Q: What is the target here, and what goes up against it?
A: The target is the small ribosomal subunit protein uS10 from bacteria, part of the machinery that makes proteins. The binder is a nanobody, a single antibody domain that makes contact through three loops, CDR1 to CDR3.

Q: These are the two starting chains, each numbered sequentially from its first residue.
Target: MSQKIRIKLKSYDHNLVDRTAEKIVKTVKPTGAVVSGPIPLPTHKKHFTVLKSPHVNKKAREQFELSSFKRLLDIFCATNANKTVDALMKLELPSGVEVEIKV
Starting binder: QVQLVESGGGLVQAGDSLRLSCAASGLTFSRSTMGWFRQAPGREREFVASITFTGSAEYGTDSVKGRFAISRDNAKNTMYLQMNSLKPEDTAVYYCAASTYLRLDKRADYWGQGTQVTVSS

This is the structural model for those sequences.
């Protein structure tokens, strides 16, 4: 019976999230796992409005946008996930990427 | 309904050994990462050790790794923490934790109520 491992990646840096996804794929494929993805998920955007001076000049407003980039990977292990899990546990991941590995 | 029940805590002297147990029910033990956290008074909860369903273990610090050993018995749905060469700084409430996420130090979904370990000099 095959085992599925789902990995969600999130970062404010889209280059970093894509490089991290690529690193994961290169790490798990030699263990014999089949990889689906990375699949881009909808970008979450947050908007911030900052008033430079309270209440007198509305033209002094500044608006900022912060984008959160997400990727999804599904890893399919045939009958034995041991090699794949061990490789994932040894993998060193950058601090700028949030990585969730669900079994 | 998931339940994690710790046992084996107590009062010991520095240099002694102690084995903590965590009995799990209501979760798929063979697909869960299990582990231990501890919290001393006035300190933040810290990761001690975890063991994946495949038997891969991770430890929080080098000091713990050299003295503590985590193991699991899938037939009994029980996880253990063998604590050797105990020091007064190991005094804390030890919590069993579990997750369907691979890295327990990143996310723990279920928690026990804790067992007190006190190490006197």
């Amino acid at each position: 019976m095959s085992q599925k491992i789902r990995i969600k990646l999130k970062s404010y840096d889209h280059n970093l999230v894509d490089r991290t996804a690529e690193k994961i794929v290169k790490t798990v494929k030699p263990t014999g796992a089949v990889v689906s993805g990375p699949i881009p998920l909808p970008t979450h955007k947050k908007h911030f409005t900052v008033l430079k001076s309270p209440h007198v000049n509305k033209k002094a407003r500044e608006q900022f946008e912060l984008s959160s980039f997400k990727r999804l990977l599904d890893i399919f292990c045939a009958t034995n996930a041991n090699k794949t899990v061990d490789a994932l546990m040894k993998l060193e991941l950058p601090s700028g990427v949030e990585v969730e590995i669900k079994v | 309904q998931v339940q994690l029940v710790e046992s084996g805590g107590g009062l010991v002297q520095a240099g002694d050994s102690l084995r903590l147990s965590c009995a799990a029910s209501g979760l798929t033990f063979s697909r869960s990462t299990m582990g231990w956290f501890r919290q001393a008074p006035g300190r933040e909860r810290e990761f001690v050790a975890s063991i994946t369903f495949t038997g891969s273990a991770e430890y929080g610090t080098d000091s713990v790794k050299g003295r503590f050993a985590i193991s699991r018995d899938n037939a009994k749905n029980t996880m253990y923490l063998q604590m050797n060469s105990l020091k007064p700084e190991d005094t804390a409430v030890y919590y069993c934790a579990a997750s369907t996420y691979l890295r327990l130090d990143k996310r723990a979904d279920y928690w026990g109520q804790g067992t007190q370990v006190t190490v006197s000099s």
Which part of the target does the binder sit on?
A: It sits on a helix running from the target's Ala81 to Lys90, beside a strand from Val99 to Lys102 and the loop residue Val103. The surface is largely greasy (Val85, Leu88, Met89, Ile101, Val103), with charges around it at Asp86, Lys90, Glu100 and Lys102. The binder's CDR2 residues Thr52, Phe53 and Thr54 lie along the helix, and its CDR3 reaches both helix and strand, with Leu102 in the greasy centre.

Q: How firm is the evidence?
A: Every structure and every verdict on binding here is computed; nothing was measured in a laboratory.

Q: The first trial is R107M, late in the binder's CDR3. What is the expected affinity change?
A: A decrease, plain but not drastic, so the working design stays as it is. Arg107 has no lasting contact with the target in this model, and Met107 leaves the predicted placement uncertain. The edit removes a positive charge near the target's acidic Glu100, which may matter, though the contacts don't show it.

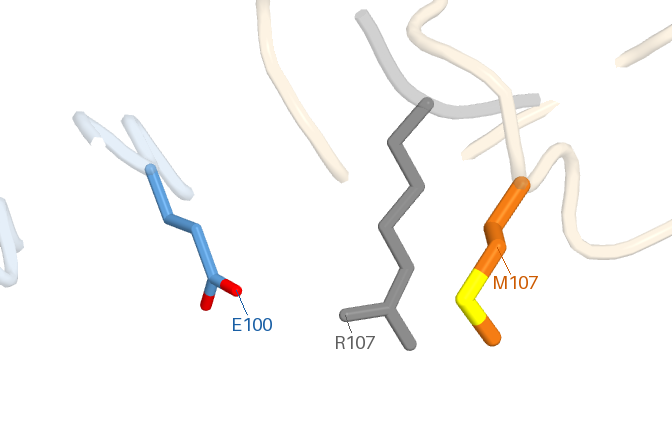
R107M, with the old side chain in gray, the new one in orange and the target's Glu100 in blue. Throughout, dashed lines are the polar contacts of just the one model drawn; the text follows the consensus of the predictions, so the two can differ.

Q: Next, F53W/R103E pairs a CDR2 edit with a CDR3 edit. How does it compare with the working design?
A: It probably underperforms by a wide margin, and neither edit is kept. Phe53 lies against the target's Val85 and Val103, while the side chain of Arg103 hydrogen-bonds to the backbone of Leu88 and Met89. With both changed, the model finds no placement it trusts. Glu103 reverses a charge, which plausibly costs those bonds, but the trial can't divide the blame.

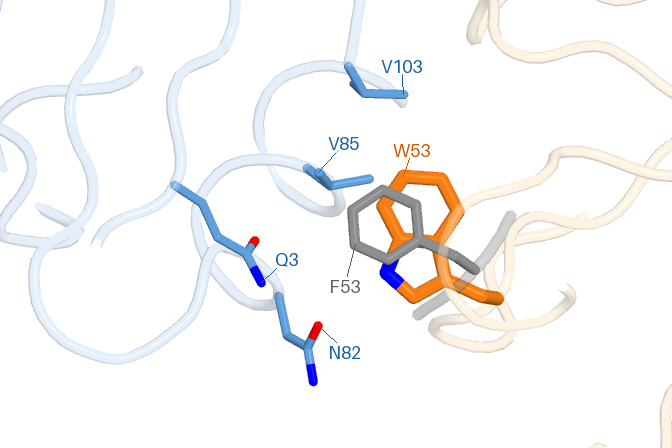
F53W, drawn with the target's Gln3, Asn82, Val85 and Val103.

Q: S56Y puts a large aromatic residue in CDR2, near the end of the target's helix. Does it help or harm binding?
A: It helps, and by a large predicted margin, so Tyr56 joins the working design. Ser56 only grazes the target's Asp86 and Met89; Tyr56 lies against both and reaches Lys90 too. Arg103 loses its bond to the backbone of Leu88, but the broader cover from a bigger side chain probably outweighs that.

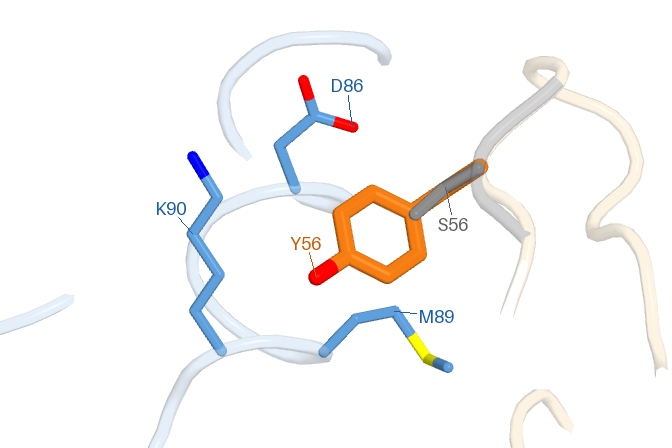
S56Y, drawn with the target's Asp86, Met89 and Lys90.

Q: T52I/Y101L makes one CDR2 residue and one CDR3 residue greasier. What is the expected affinity change?
A: A large decrease, and the working design is unchanged. Ile52 keeps Met89 but loses Val85, while Leu101 still touches the target's Glu100 and Lys102, as Tyr101 does. Elsewhere, Thr100 loses its backbone-to-backbone hydrogen bond with Val103, and new bonds from Thr54 to Asp86 and from Arg103 to the backbone of Leu91 don't rescue the prediction. Which edit does the damage can't be told from this pair.

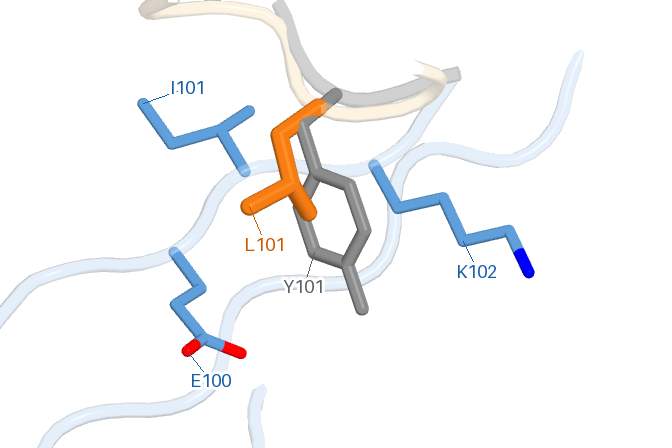
Y101L, drawn with the target's Glu100, Ile101 and Lys102.

Q: L102E places an acid at the centre of CDR3. How does it fare against the working design?
A: It probably falls far short, and Leu102 stays. That leucine touches the target's Val85, Leu88, Met89, Ile101 and Val103, and its backbone bonds to that of Ile101. With Glu102 there is no trustworthy placement, likely because a charged side chain is poorly suited to so greasy a pocket.

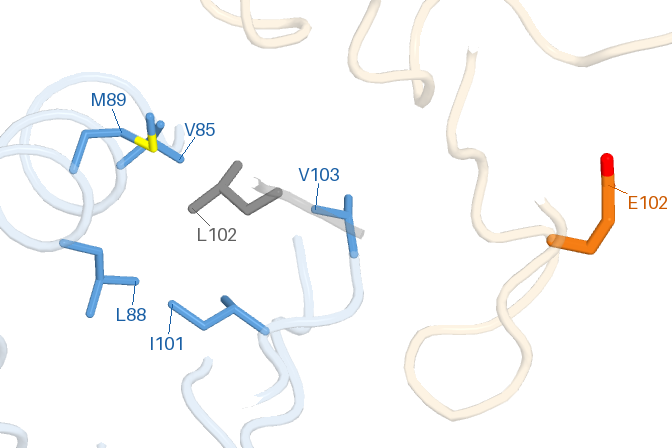
L102E, laid onto the earlier design's pose, with the target's Val85, Leu88, Met89, Ile101 and Val103.

Q: R103G strips the side chain from the neighbouring position. Help or harm?
A: Harm, and a lot of it by prediction; the edit is dropped. Arg103 rests on the target's Met89 and hydrogen-bonds to that residue's backbone. Glycine has no side chain to do either, which probably explains why the model loses confidence in the pose.

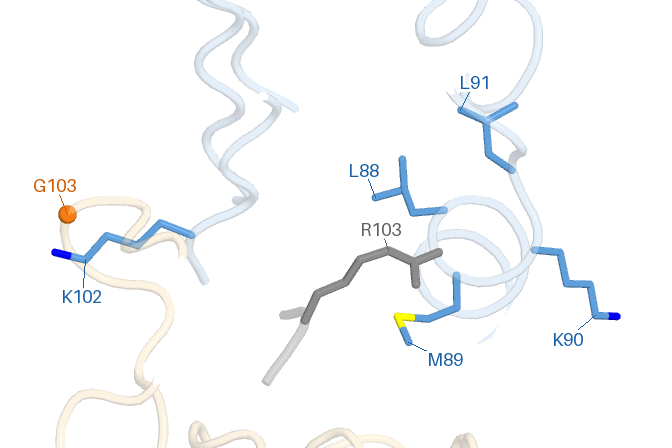
R103G, laid onto the earlier design's pose, with the target's Leu88, Met89, Lys90, Leu91 and Lys102.

Q: L102M/R103K is gentler, swapping greasy for greasy and positive for positive. What is the expected change in affinity?
A: A large decrease, so both original residues remain. Met102 still meets the target's Val85, Met89 and Ile101, but loses Leu88, Val103 and the backbone bond to Ile101. Lys103 stays against Met89 without the hydrogen bond to its backbone. Thr100 gains contact with Lys102, which doesn't make up the difference. Similar chemistry seems not to be enough, though the two edits can't be separated.

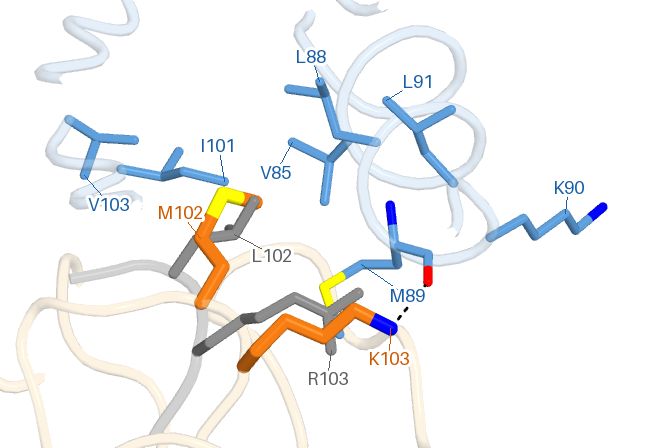
L102M/R103K, drawn with the target's Val85, Leu88, Met89, Lys90, Leu91, Ile101 and Val103.

Q: R31K/E58K changes CDR1 and CDR2 together, leaving a lysine at each position. How does it compare with the working design?
A: It probably outperforms it, by a plain margin, and both lysines are carried forward. The contacts don't explain why. Arg31 gives up a hydrogen bond to the target's Gln3, and Lys31 merely brushes Gln3 and Val103; Lys58 touches Met89 more lightly than Glu58 does. Leu102 also loses Leu88 and Met89, and Arg103 its bond to the backbone of Met89. Credit belongs to the pair, not to either lysine.

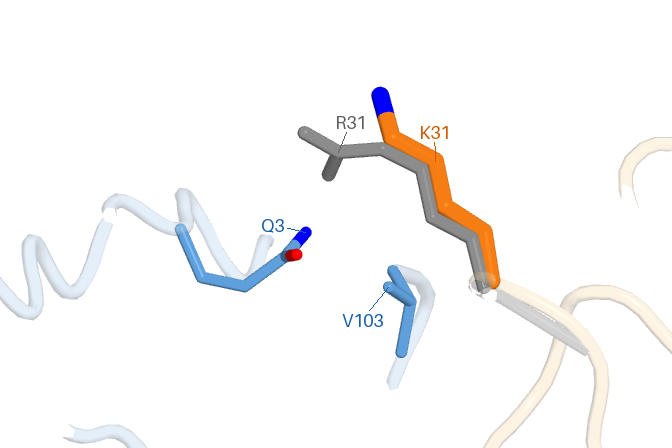
R31K, drawn with the target's Gln3 and Val103.

Q: K31F/T100W brings in two large aromatic residues, one in CDR1 and one in CDR3. Does it help or harm?
A: It harms, with a large predicted loss, and the working design stands. Lys31 has only light contact to lose, but Thr100 touches the target's Lys102 and shares a backbone hydrogen bond with Val103. The variant has no dependable pose, so its contacts can't say which aromatic is at fault.

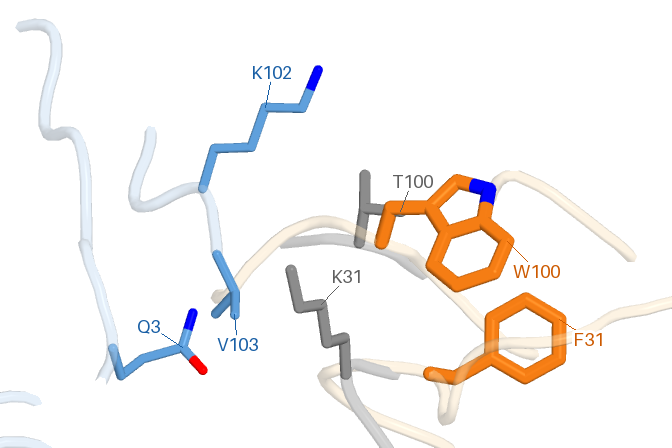
K31F/T100W, laid onto the earlier design's pose, with the target's Gln3, Lys102 and Val103.

Q: Y101D trades a CDR3 aromatic for a small acid. What is the expected affinity change?
A: None to speak of, and Tyr101 is kept. It lies against the target's Glu100 and Lys102; Asp101 instead touches Ile101 and hydrogen-bonds to its backbone. Thr100 loses its backbone bond with Val103. The new contacts probably offset the lost ones.

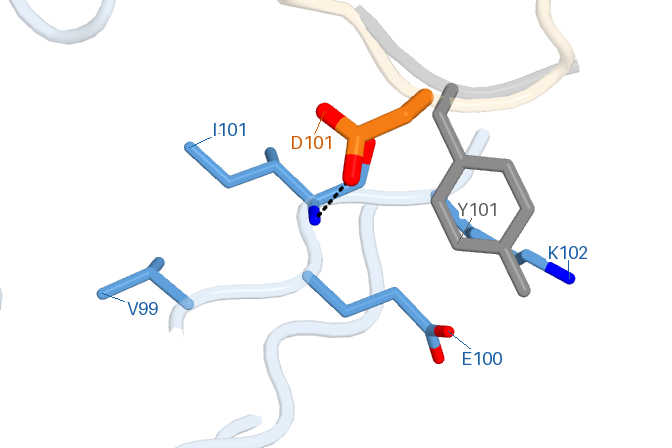
Y101D, drawn with the target's Val99, Glu100, Ile101 and Lys102.

Q: T54N changes a CDR2 residue that faces the target's helix. How does it rate against the working design?
A: It probably does far worse, and Thr54 stays. Thr54 touches the target's Ala81, Asn82 and Val85. Asn54 gains a hydrogen bond to Asn82 but loses Ala81, as does Phe53 beside it. Arg103 picks up bonds to the backbone of Leu88 and Leu91, yet the prediction still drops. The more polar asparagine may simply suit the greasy side of this spot less well.

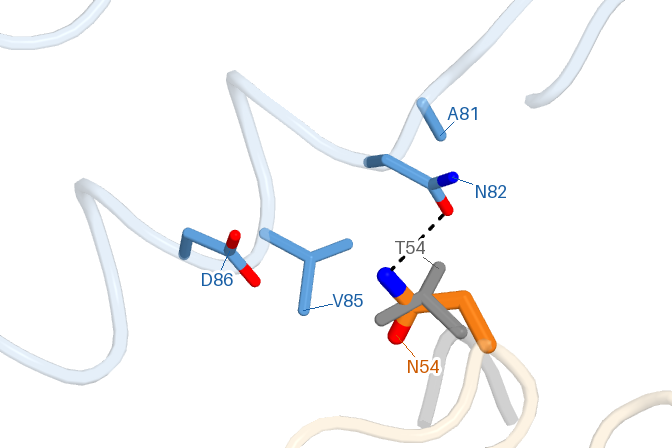
T54N, drawn with the target's Ala81, Asn82, Val85 and Asp86.

Q: T52I now comes alone, without a change at 101. Help or harm?
A: Harm, again large by prediction, so Thr52 remains. It sits against the target's Val85 and Met89, where a greasier residue might look welcome, yet the model can't place Ile52 with confidence. Its extra bulk is a possible cause. This trial shows that T52I is enough by itself for a large predicted loss.

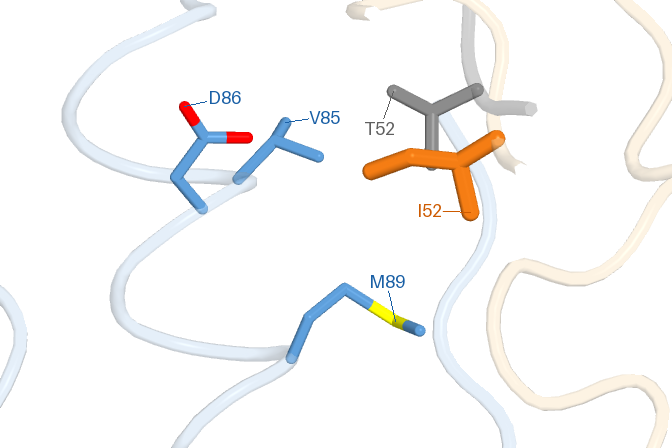
T52I, drawn with the target's Val85, Asp86 and Met89.

Q: T100Y enlarges the CDR3 residue next to Tyr101. What is the expected affinity change?
A: An increase, of plain size, and Tyr100 enters the working design. The listed contacts don't account for it: the backbone hydrogen bond with the target's Val103 survives, while the contact with Lys102 disappears.

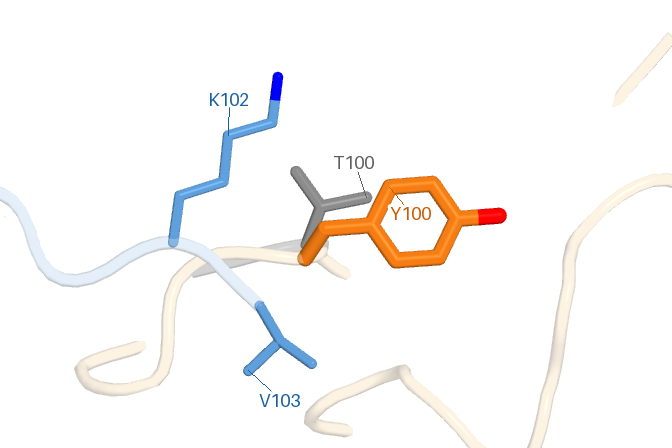
T100Y, drawn with the target's Lys102 and Val103.

Q: R107L revisits the end of CDR3. How does it compare with the working design?
A: It probably underperforms, plainly rather than severely, and Arg107 is retained. In the current model Arg107 forms a salt bridge with the target's Glu100, which an uncharged leucine can't make. Arg103 shifts as well, exchanging a bond to the backbone of Val99 for bonds to that of Leu88 and Leu91. Losing the charge pair is the likeliest reason.

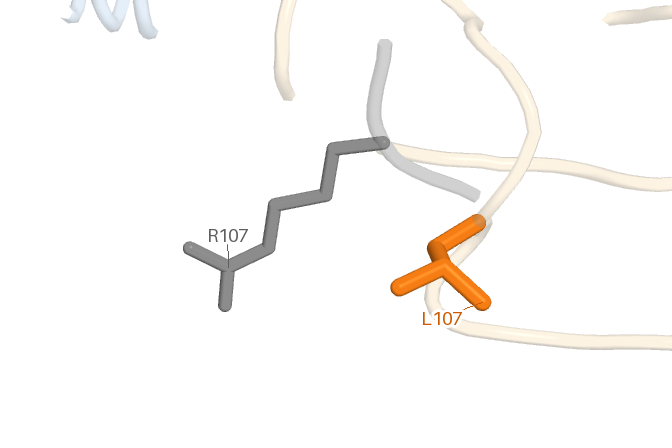
R107L, with the old binder laid onto the new pose and no target residue close enough to be drawn.

Q: Y101D returns, this time beside Tyr100. Does it help or harm?
A: Neither, really, by prediction, and Tyr101 stays. Again the contacts with the target's Glu100 and Lys102 give way to contact with Ile101 and a hydrogen bond to its backbone. The trade looks even in this setting too.

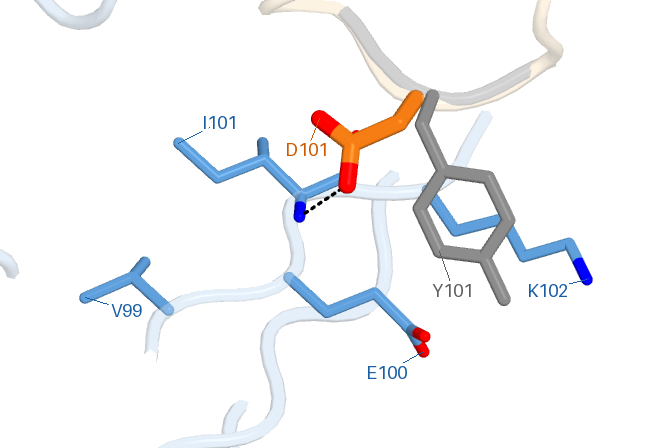
Y101D in the Tyr100 background, drawn with the target's Val99, Glu100, Ile101 and Lys102.

Q: Y101E offers a longer acid at the same position. What is the expected affinity change?
A: None worth counting, so the working design is unchanged. Glu101 touches the target's Glu100 and Ile101 and hydrogen-bonds to the backbone of Ile101, while Arg103 gains contact with Val99. As with aspartate, the new bond probably balances the loss of Lys102.

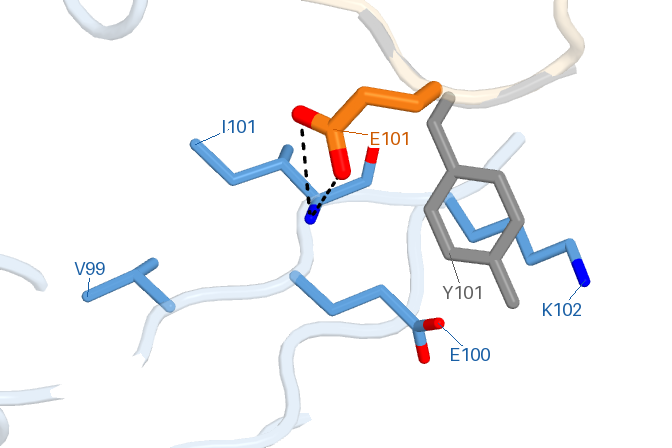
Y101E, drawn with the target's Val99, Glu100, Ile101 and Lys102.

Q: L102Y puts an aromatic at the centre of CDR3. How does it rate against the working design?
A: It probably does far worse, and Leu102 stays. The leucine now rests on the target's Val85, Ile101 and Val103 and keeps its backbone bond to Ile101. No reliable pose emerges for Tyr102, perhaps because the larger, partly polar side chain doesn't fit where leucine does.

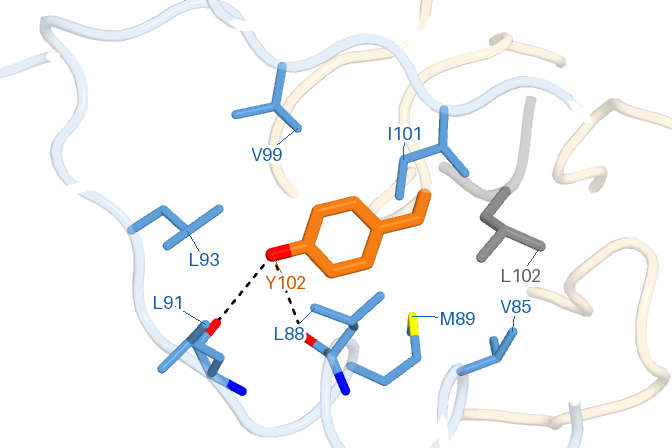
L102Y, drawn with the target's Val85, Leu88, Met89, Leu91, Leu93, Val99 and Ile101.

Q: Y100V swaps the CDR3 tyrosine for a small greasy residue. Help or harm?
A: Harm, of plain size by prediction, and Tyr100 is kept. Val100 holds the backbone bond with the target's Val103 and even touches Lys102, but Lys31 loses its contact with Val103. That loss may contribute; the contacts at position 100 itself don't explain the drop.

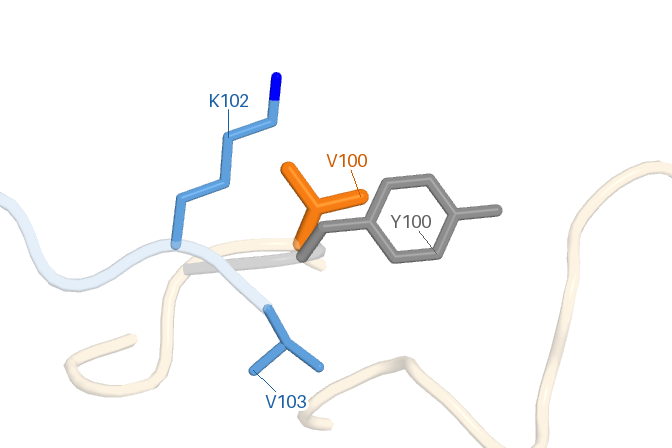
Y100V, drawn with the target's Lys102 and Val103.

Q: Which design stands at the end?
A: The starting nanobody with R31K, S56Y, E58K and T100Y, predicted to bind far better than the start.
Final binder: QVQLVESGGGLVQAGDSLRLSCAASGLTFSKSTMGWFRQAPGREREFVASITFTGYAKYGTDSVKGRFAISRDNAKNTMYLQMNSLKPEDTAVYYCAASYYLRLDKRADYWGQGTQVTVSS

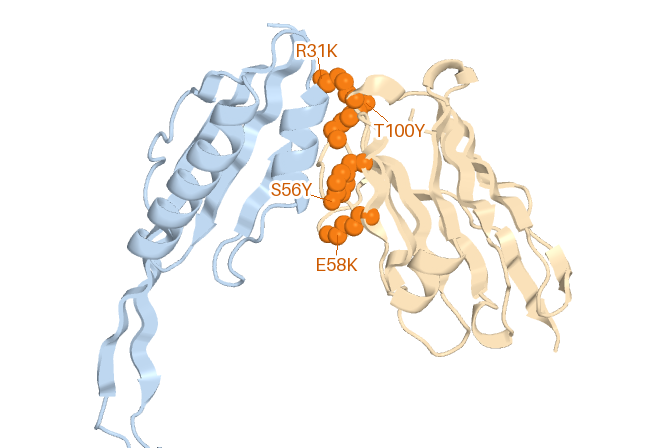
The whole final complex, with the target in pale blue, the binder in pale orange and the side chains that differ from the start as orange spheres.

Q: What, then, does this target want from a binder?
A: The predictions favor a leucine at binder position 102, set among the target's Val85, Ile101 and Val103: glutamate and tyrosine each fail there alone, and methionine fails alongside R103K. They favor arginine at 103, where glycine alone is very costly and glutamate and lysine appear only in losing pairs. Arginine also suits 107, near the target's Glu100, since both uncharged replacements lose ground.

Q: And along the helix?
A: Small threonines at 52 and 54 are favored over isoleucine and asparagine respectively, and a broad tyrosine at 56 covers Asp86, Met89 and Lys90. Phe53 touches Val85 and Val103, but its only replacement comes with R103E, so its own weight is unknown.

Q: Where is there freedom, and what is best avoided?
A: Position 101 accepts tyrosine, aspartate or glutamate about equally. Tyrosine at 100 is predicted to beat threonine and valine, for reasons the contacts leave open, and the lysines at 31 and 58 are supported only as a pair. What to avoid is an acid at 102, the loss of arginine at 103 or 107, and the assumption that a greasier or larger residue, or one more hydrogen bond, must improve the fit.